# A nanobody against a Corynebacterium DDE-type integrase/transposase/recombinase

The binder covers a surface made mostly of β-strands, where aliphatic side chains and a tryptophan lie between charged and polar residues. The target is a DDE-type integrase/transposase/recombinase from Corynebacterium, possibly a single domain of it. All structures and binding effects here are computed, and none has been measured.

Target sequence: MPTTHLCGDITYLRTGQGWMYLATVIDLTTRMIVGWQISERMTTNLVEDALVMAHKAGYVAGNAIVHTDRGSQYTSKQFAAATCRMDVRLSLRSH

Starting nanobody sequence: QVQLQESGGGLVQAGGSLRLSCAVSGSTFNILLMGWYRQAPGKQREFVASILYFGSTNYRDSVKGRFTISRDNAKNTVYLQMNSLKPEDTAVYYCNASQIGLLGSDPLNQYWGQGTQVTVSS

In silico complex, binder last:
Amino acid sequence: MPTTHLCGDITYLRTGQGWMYLATVIDLTTRMIVGWQISERMTTNLVEDALVMAHKAGYVAGNAIVHTDRGSQYTSKQFAAATCRMDVRLSLRSH
Amino acid sequence: QVQLQESGGGLVQAGGSLRLSCAVSGSTFNILLMGWYRQAPGKQREFVASILYFGSTNYRDSVKGRFTISRDNAKNTVYLQMNSLKPEDTAVYYCNASQIGLLGSDPLNQYWGQGTQVTVSS
């Protein structure tokens, strides 16, 4: 069943001398990860791909809200356009 | 604590196949994210493939279609099936287990295996 409330987040994973970045999209009702992507680069594509996975899999209801922090990936014009295409409203945390 | 033991590495001709195994012990096999990484001499460790507890996967673009990650929760084991191997796949392959928080950004714990050597000859 699709959800109306999600949370997007980025986790940093150490790989010895370097980092990987894990973007997750979590269904706040079930607390399950419904979309995710991992990359060596922390880009807008990383967070967009995680949300697209959840949307393509049918987890995202129309007019759903995705809660995120104010990281540059989530505030970009690219991400805003993607949420618009998916009929998703972006809710950025204060501070 | 969680311990990881890789096996299945070796020498193989280009175009050949290997199957890597990663046995997980010491704690419950409830870690949300398992993965394979590789490191060639003089290079940084790089992501290869990862799998969530529920079976969803992601791959490095250069291995998509050739490598398959899977997990058997009953045996506490993660596999990497490597087909159509190329000399550039030569590396030490490491298994990783990550206990990630569902509503937090910080990982709880990460664990690494000792690595298994894969050598692909032309």

Numbering runs sequentially along each chain rather than following an antibody scheme. Every variant mutates the running best, which is initially the starting nanobody, and is compared with it.

## 1. I51→T/N58→E

In CDR2, I51 grazes target W36, while N58 rests against it and hydrogen-bonds to its backbone. What do I51→T and N58→E do together?

Prediction: Binding is sharply reduced, and the model finds no reliable docking arrangement. Glutamate lacks asparagine's hydrogen-bond donor, and threonine may weaken the nanobody's own core, but their effects cannot be separated.

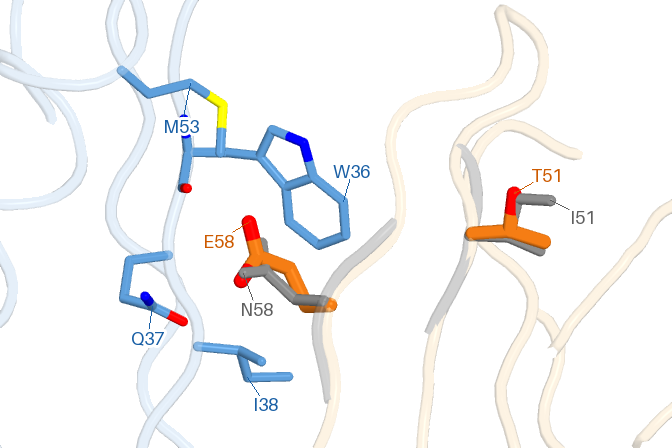
I51→T/N58→E near target W36, Q37, I38 and M53, with old side chains gray, new ones orange and target residues blue. These views use one predicted model apiece and draw its polar contacts as dashes; the description keeps to bonds found in a majority of the models.

## 2. S105→L

CDR3's S105 brushes the target stretch from D9 to Y12. How does a larger, nonpolar leucine fare?

Prediction: The modelled interface deteriorates badly, leaving the nanobody's placement uncertain. Such faint contacts do not explain this, though a hydrophobic side chain may alter the loop's shape.

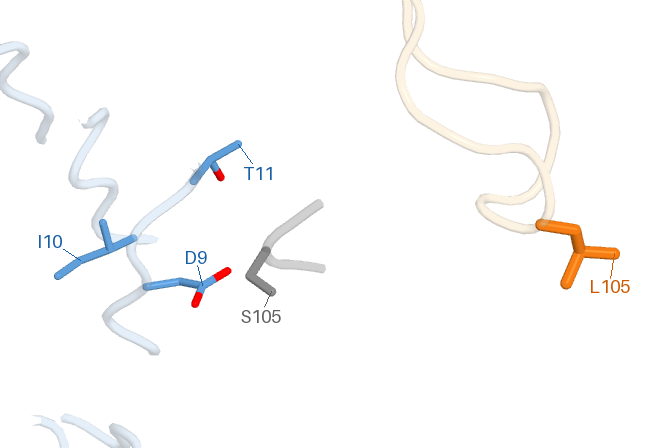
S105→L beside target D9, I10 and T11.

## 3. L102→E

L102 in CDR3 lies at the edge of target I26, R31 and I33. What happens when it becomes an acid?

Prediction: The mutation is expected to hurt greatly, and no dependable complex emerges. Glutamate could in principle pair with target R31, but a charge may be costly beside the two isoleucines.

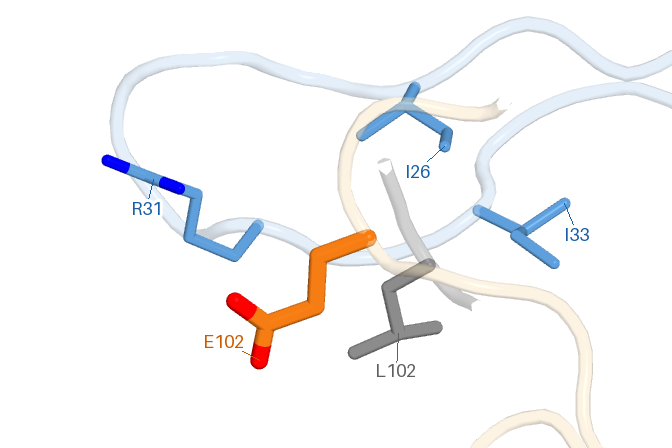
L102→E with target I26, R31 and I33.

## 4. S98→G

S98, early in CDR3, makes only glancing contact with target L13. What follows from removing its side chain?

Prediction: Binding drops steeply, with no well-defined docking. The serine may support the loop's conformation, a role that its slight target contact would not reveal.

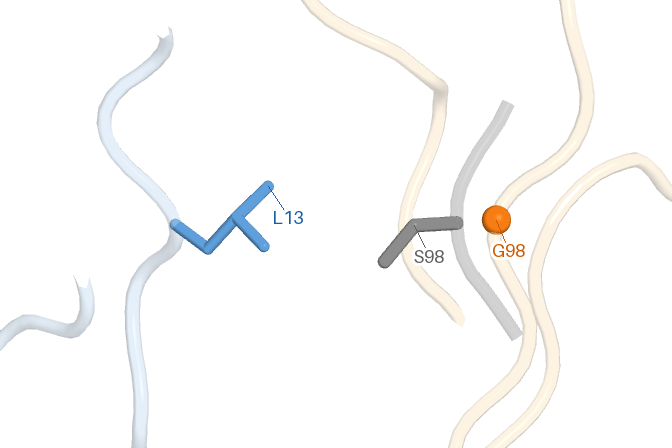
S98→G near target L13.

## 5. L108→P

CDR3's L108 has no consistent contact with the target. What does proline do here?

Prediction: Binding is improved, and this variant becomes the running best. P108 sits against target L13. Its compact ring probably suits that nonpolar neighbour while restraining the loop's backbone.

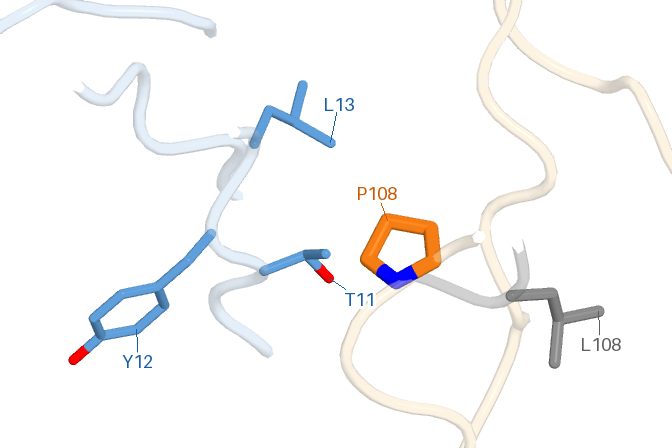
L108→P alongside target T11, Y12 and L13.

## 6. L52→V/Q110→I

CDR2's L52 contacts target I33 and W36. CDR3's Q110 lies along target L13 and R14, hydrogen-bonding to the R14 backbone. How do valine at 52 and isoleucine at 110 compare?

Prediction: The pair is expected to hurt severely, and the model cannot settle on a complex. Valine has less reach, and isoleucine has no side-chain hydrogen-bonding group. Either could be responsible.

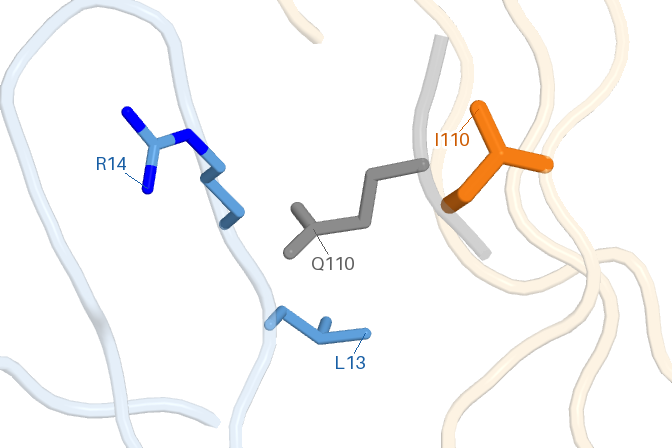
Q110→I with target L13 and R14.

## 7. P108→W

The newly adopted P108 leans on target L13. What if tryptophan takes its place?

Prediction: The modelled interface deteriorates drastically and loses any reliable geometry. Tryptophan gives up proline's backbone restraint and may be too bulky. P108 stays.

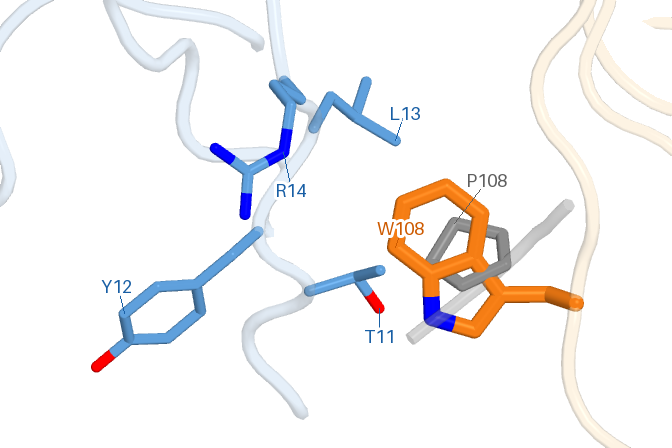
P108→W beside target T11, Y12, L13 and R14.

## 8. I100→F

I100 in CDR3 nestles against target L22 and I33. What is the effect of an aromatic ring here?

Prediction: Binding is greatly reduced, with no trustworthy arrangement of the chains. Both side chains are hydrophobic, so the likely problem is phenylalanine's larger, flatter shape.

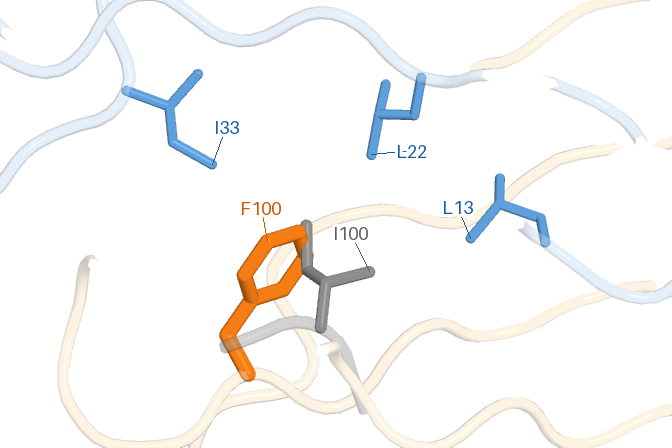
I100→F among target L13, L22 and I33.

## 9. S56→I

CDR2's S56 touches target W36 and hydrogen-bonds to it. How does isoleucine perform?

Prediction: A large loss of binding is expected, and the docking becomes uncertain. Isoleucine removes the hydroxyl and adds branched bulk, so this side of target W36 appears to need a small polar partner.

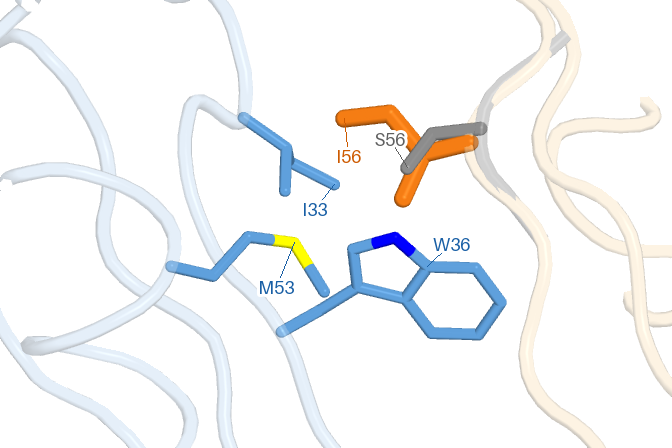
S56→I near target I33, W36 and M53.

## 10. S50→A

S50, also in CDR2, lies against target W36. What comes of dropping its hydroxyl?

Prediction: The modelled interface improves, making this the running best. A50 keeps the contact with target W36. The serine had no hydrogen bond to the target, so a methyl group probably offers a similar fit without burying a polar atom.

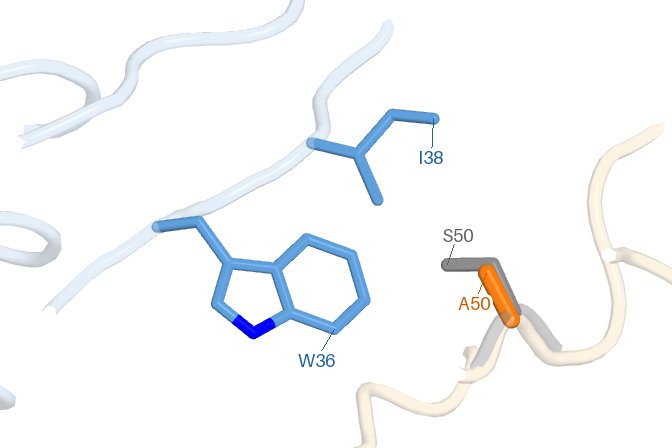
S50→A with target W36 and I38.

## 11. N58→F

N58 still rests on target W36 and hydrogen-bonds to its backbone. What does phenylalanine offer?

Prediction: Binding falls dramatically, and no convincing complex forms. The ring cannot replace the backbone hydrogen bond and may crowd the site.

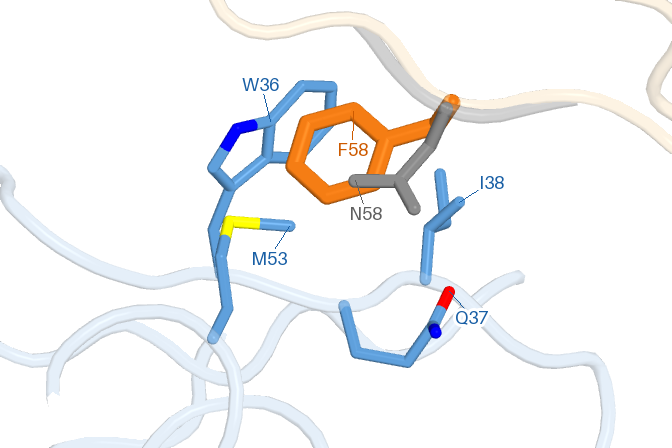
N58→F beside target W36, Q37, I38 and M53.

## 12. S105→D

In the running best, CDR3's S105 has no persistent target contact. What does aspartate change?

Prediction: Binding is essentially unchanged, and the running best is retained. D105 also stays clear of the target, while binder L103 loses contact with target C7. Given the leucine result, this position may prefer small, polar side chains.

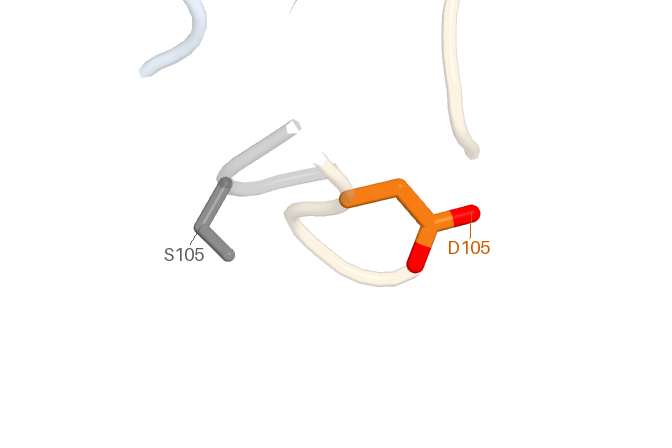
S105→D, with no target residue near enough to be drawn.

## 13. S98→D

S98 continues to skim target L13 from CDR3. How is a negative charge received here?

Prediction: Binding is reduced. D98 still only skims target L13, but binder P108 and Q110 lose their packing against that leucine, and binder L33 leaves target L22. Binder L102 gains contact with target I33. These scattered shifts suggest, as glycine did, that serine helps position CDR3.

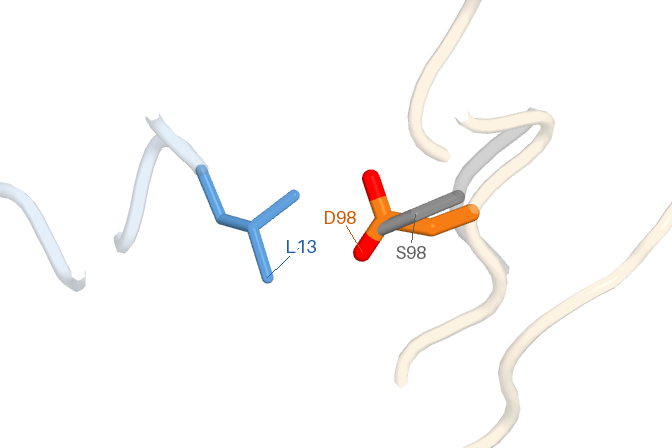
S98→D near target L13.

## 14. L33→I

Binder L33 in CDR1 bridges target L22 and W36. How does its isomer compare?

Prediction: The modelled interface deteriorates. The isoleucine reaches both residues, and framework R45 gains contact with target T15, so the contacts do not explain the decline. Branching closer to the backbone may give a poorer fit.

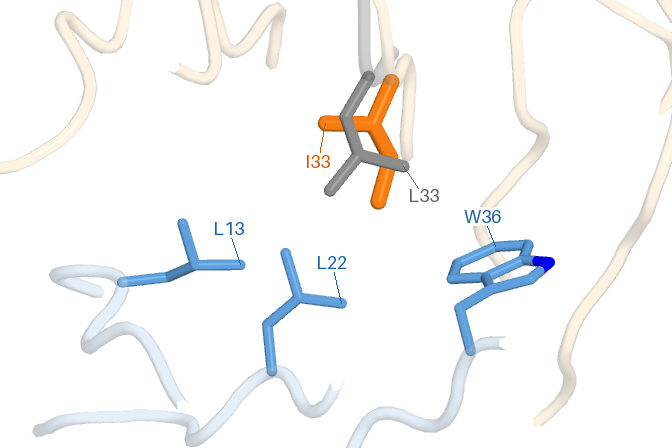
L33→I with target L13, L22 and W36.

## 15. F54→L/T57→S

In CDR2, F54 rests on target M32, and T57 lightly touches target W36 and M53. What results from shrinking them to leucine and serine?

Prediction: The pair is expected to help, and both mutations enter the running best. L54 keeps the contact with target M32, and S57 remains peripheral. Smaller side chains may let CDR2 sit more comfortably, but the contacts show no cause, and neither mutation can be credited alone.

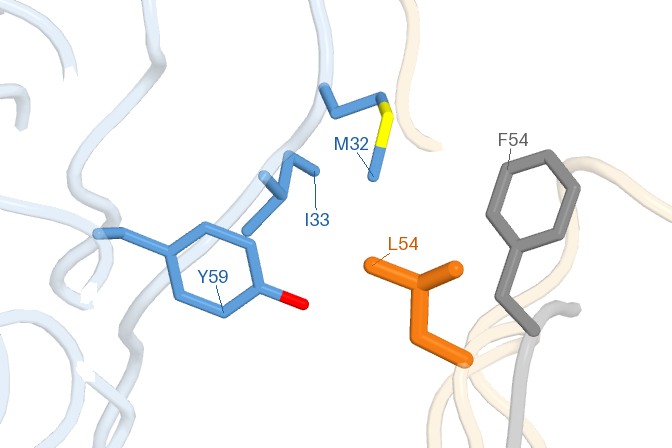
F54→L with target M32, I33 and Y59.

## 16. L33→A/L102→G

Binder L33 spans target L22 and W36, and L102 in CDR3 now lies against target R31. What do alanine at 33 and glycine at 102 do?

Prediction: Binding is reduced. A33 has no lasting target contact, and G102 merely grazes target D9 and I26, although binder Y53 picks up target M32. Lost packing is the likely cost, but each mutation's share is unknown.

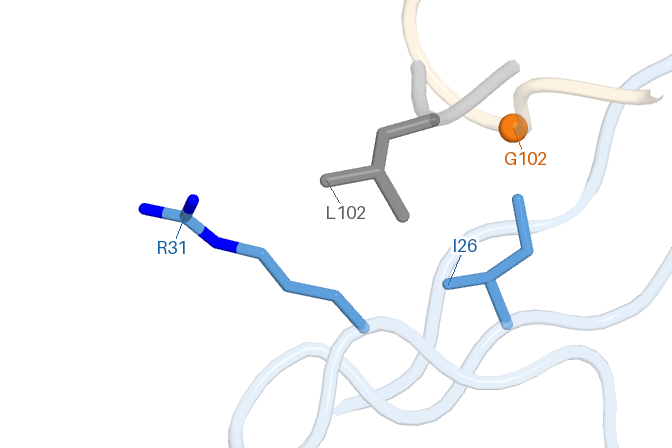
L33→A/L102→G, showing position 102 with target I26 and R31.

## 17. A50→W

A50 in CDR2 sits against target W36. What happens with a tryptophan of the binder's own there?

Prediction: The modelled interface deteriorates severely, with no credible docking. Serine and alanine both fit, which suggests a gap too narrow for an indole ring.

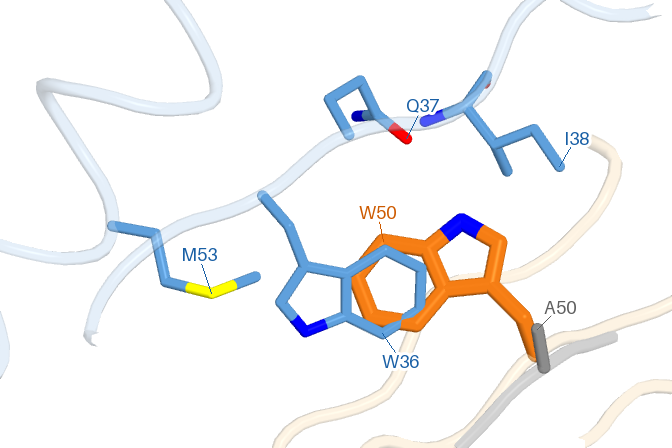
A50→W beside target W36, Q37, I38 and M53.

## 18. N58→D

Besides its packing and backbone bond with target W36, N58 now hydrogen-bonds to target Q37. How does the similarly shaped aspartate fare?

Prediction: The mutation is expected to hurt. D58 still touches target W36 but exchanges the original hydrogen bonds for one to the target I38 backbone. Binder R45 and Y53 gain contact with target T15 and M32 respectively, while binder P108 loses target T11. Aspartate's side chain cannot donate hydrogen bonds, which probably makes it a poorer match for this strand.

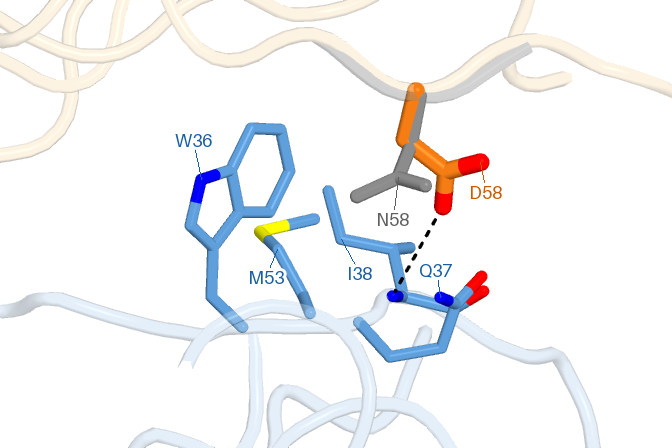
N58→D near target W36, Q37, I38 and M53.

## 19. A50→S/N58→L

A50 and N58 both contact target W36, with N58 hydrogen-bonded to its backbone and to target Q37. What does restoring serine at 50 do alongside leucine at 58?

Prediction: Binding is reduced. S50 still meets target W36, and L58 lies against target W36, Q37 and M53 without the hydrogen bonds. Binder R45 gains contact with target T15. Both mutations may contribute, since one undoes an earlier gain and the other removes the amide.

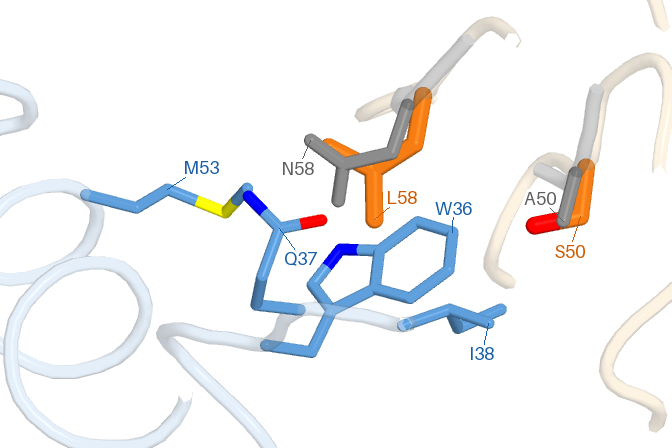
A50→S/N58→L with target W36, Q37, I38 and M53.

## What the predictions favor

The best design overall is variant 15, which carries S50→A/F54→L/T57→S/L108→P. Its predicted binding is greatly improved over the start, and the model is confident in its interface.

Final nanobody sequence: QVQLQESGGGLVQAGGSLRLSCAVSGSTFNILLMGWYRQAPGKQREFVAAILYLGSSNYRDSVKGRFTISRDNAKNTVYLQMNSLKPEDTAVYYCNASQIGLLGSDPPNQYWGQGTQVTVSS

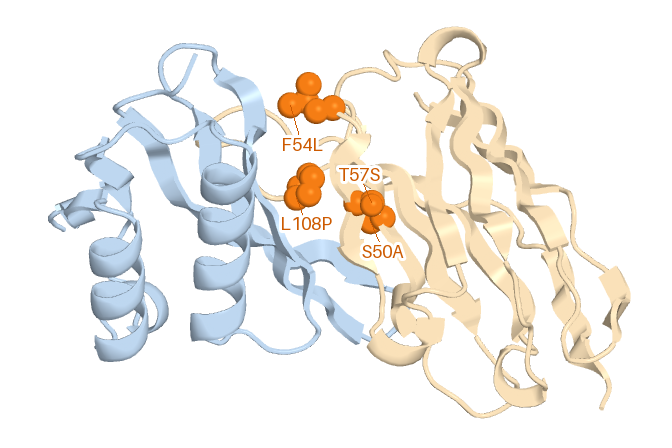
The final complex, with the target pale blue, the binder pale orange and side chains that differ from the start as orange spheres.

Target W36 is the hub of the modelled interface. The predictions favor surrounding it with binder leucines at 33 and 52, a small alanine at 50, and hydrogen bonds from serine at 56 and asparagine at 58. Every variant that replaces N58 does worse, although some carry a second mutation.

Nearby, aliphatic side chains are favored: binder I100 against target L22 and I33, L102 against target R31, and L54, adopted together with S57, against target M32. Binder P108 covers target T11 and L13, Q110 bonds to the target R14 backbone, and S98 appears to support the loop.

The framework contacts are never mutated, so their preferences are untested. Binder Y37 and W112 meet target T15, F47 covers target M20 and I38, and R60 forms a salt bridge with target E40.

The predictions argue against aromatic bulk at binder positions 50, 58, 100 and 108, acids at 58, 98 and 102, glycine at 98, isoleucine at 33 or 56, and leucine at 105. They favor compact, closely fitting nonpolar side chains, with the existing hydrogen bonds to the target's strands preserved.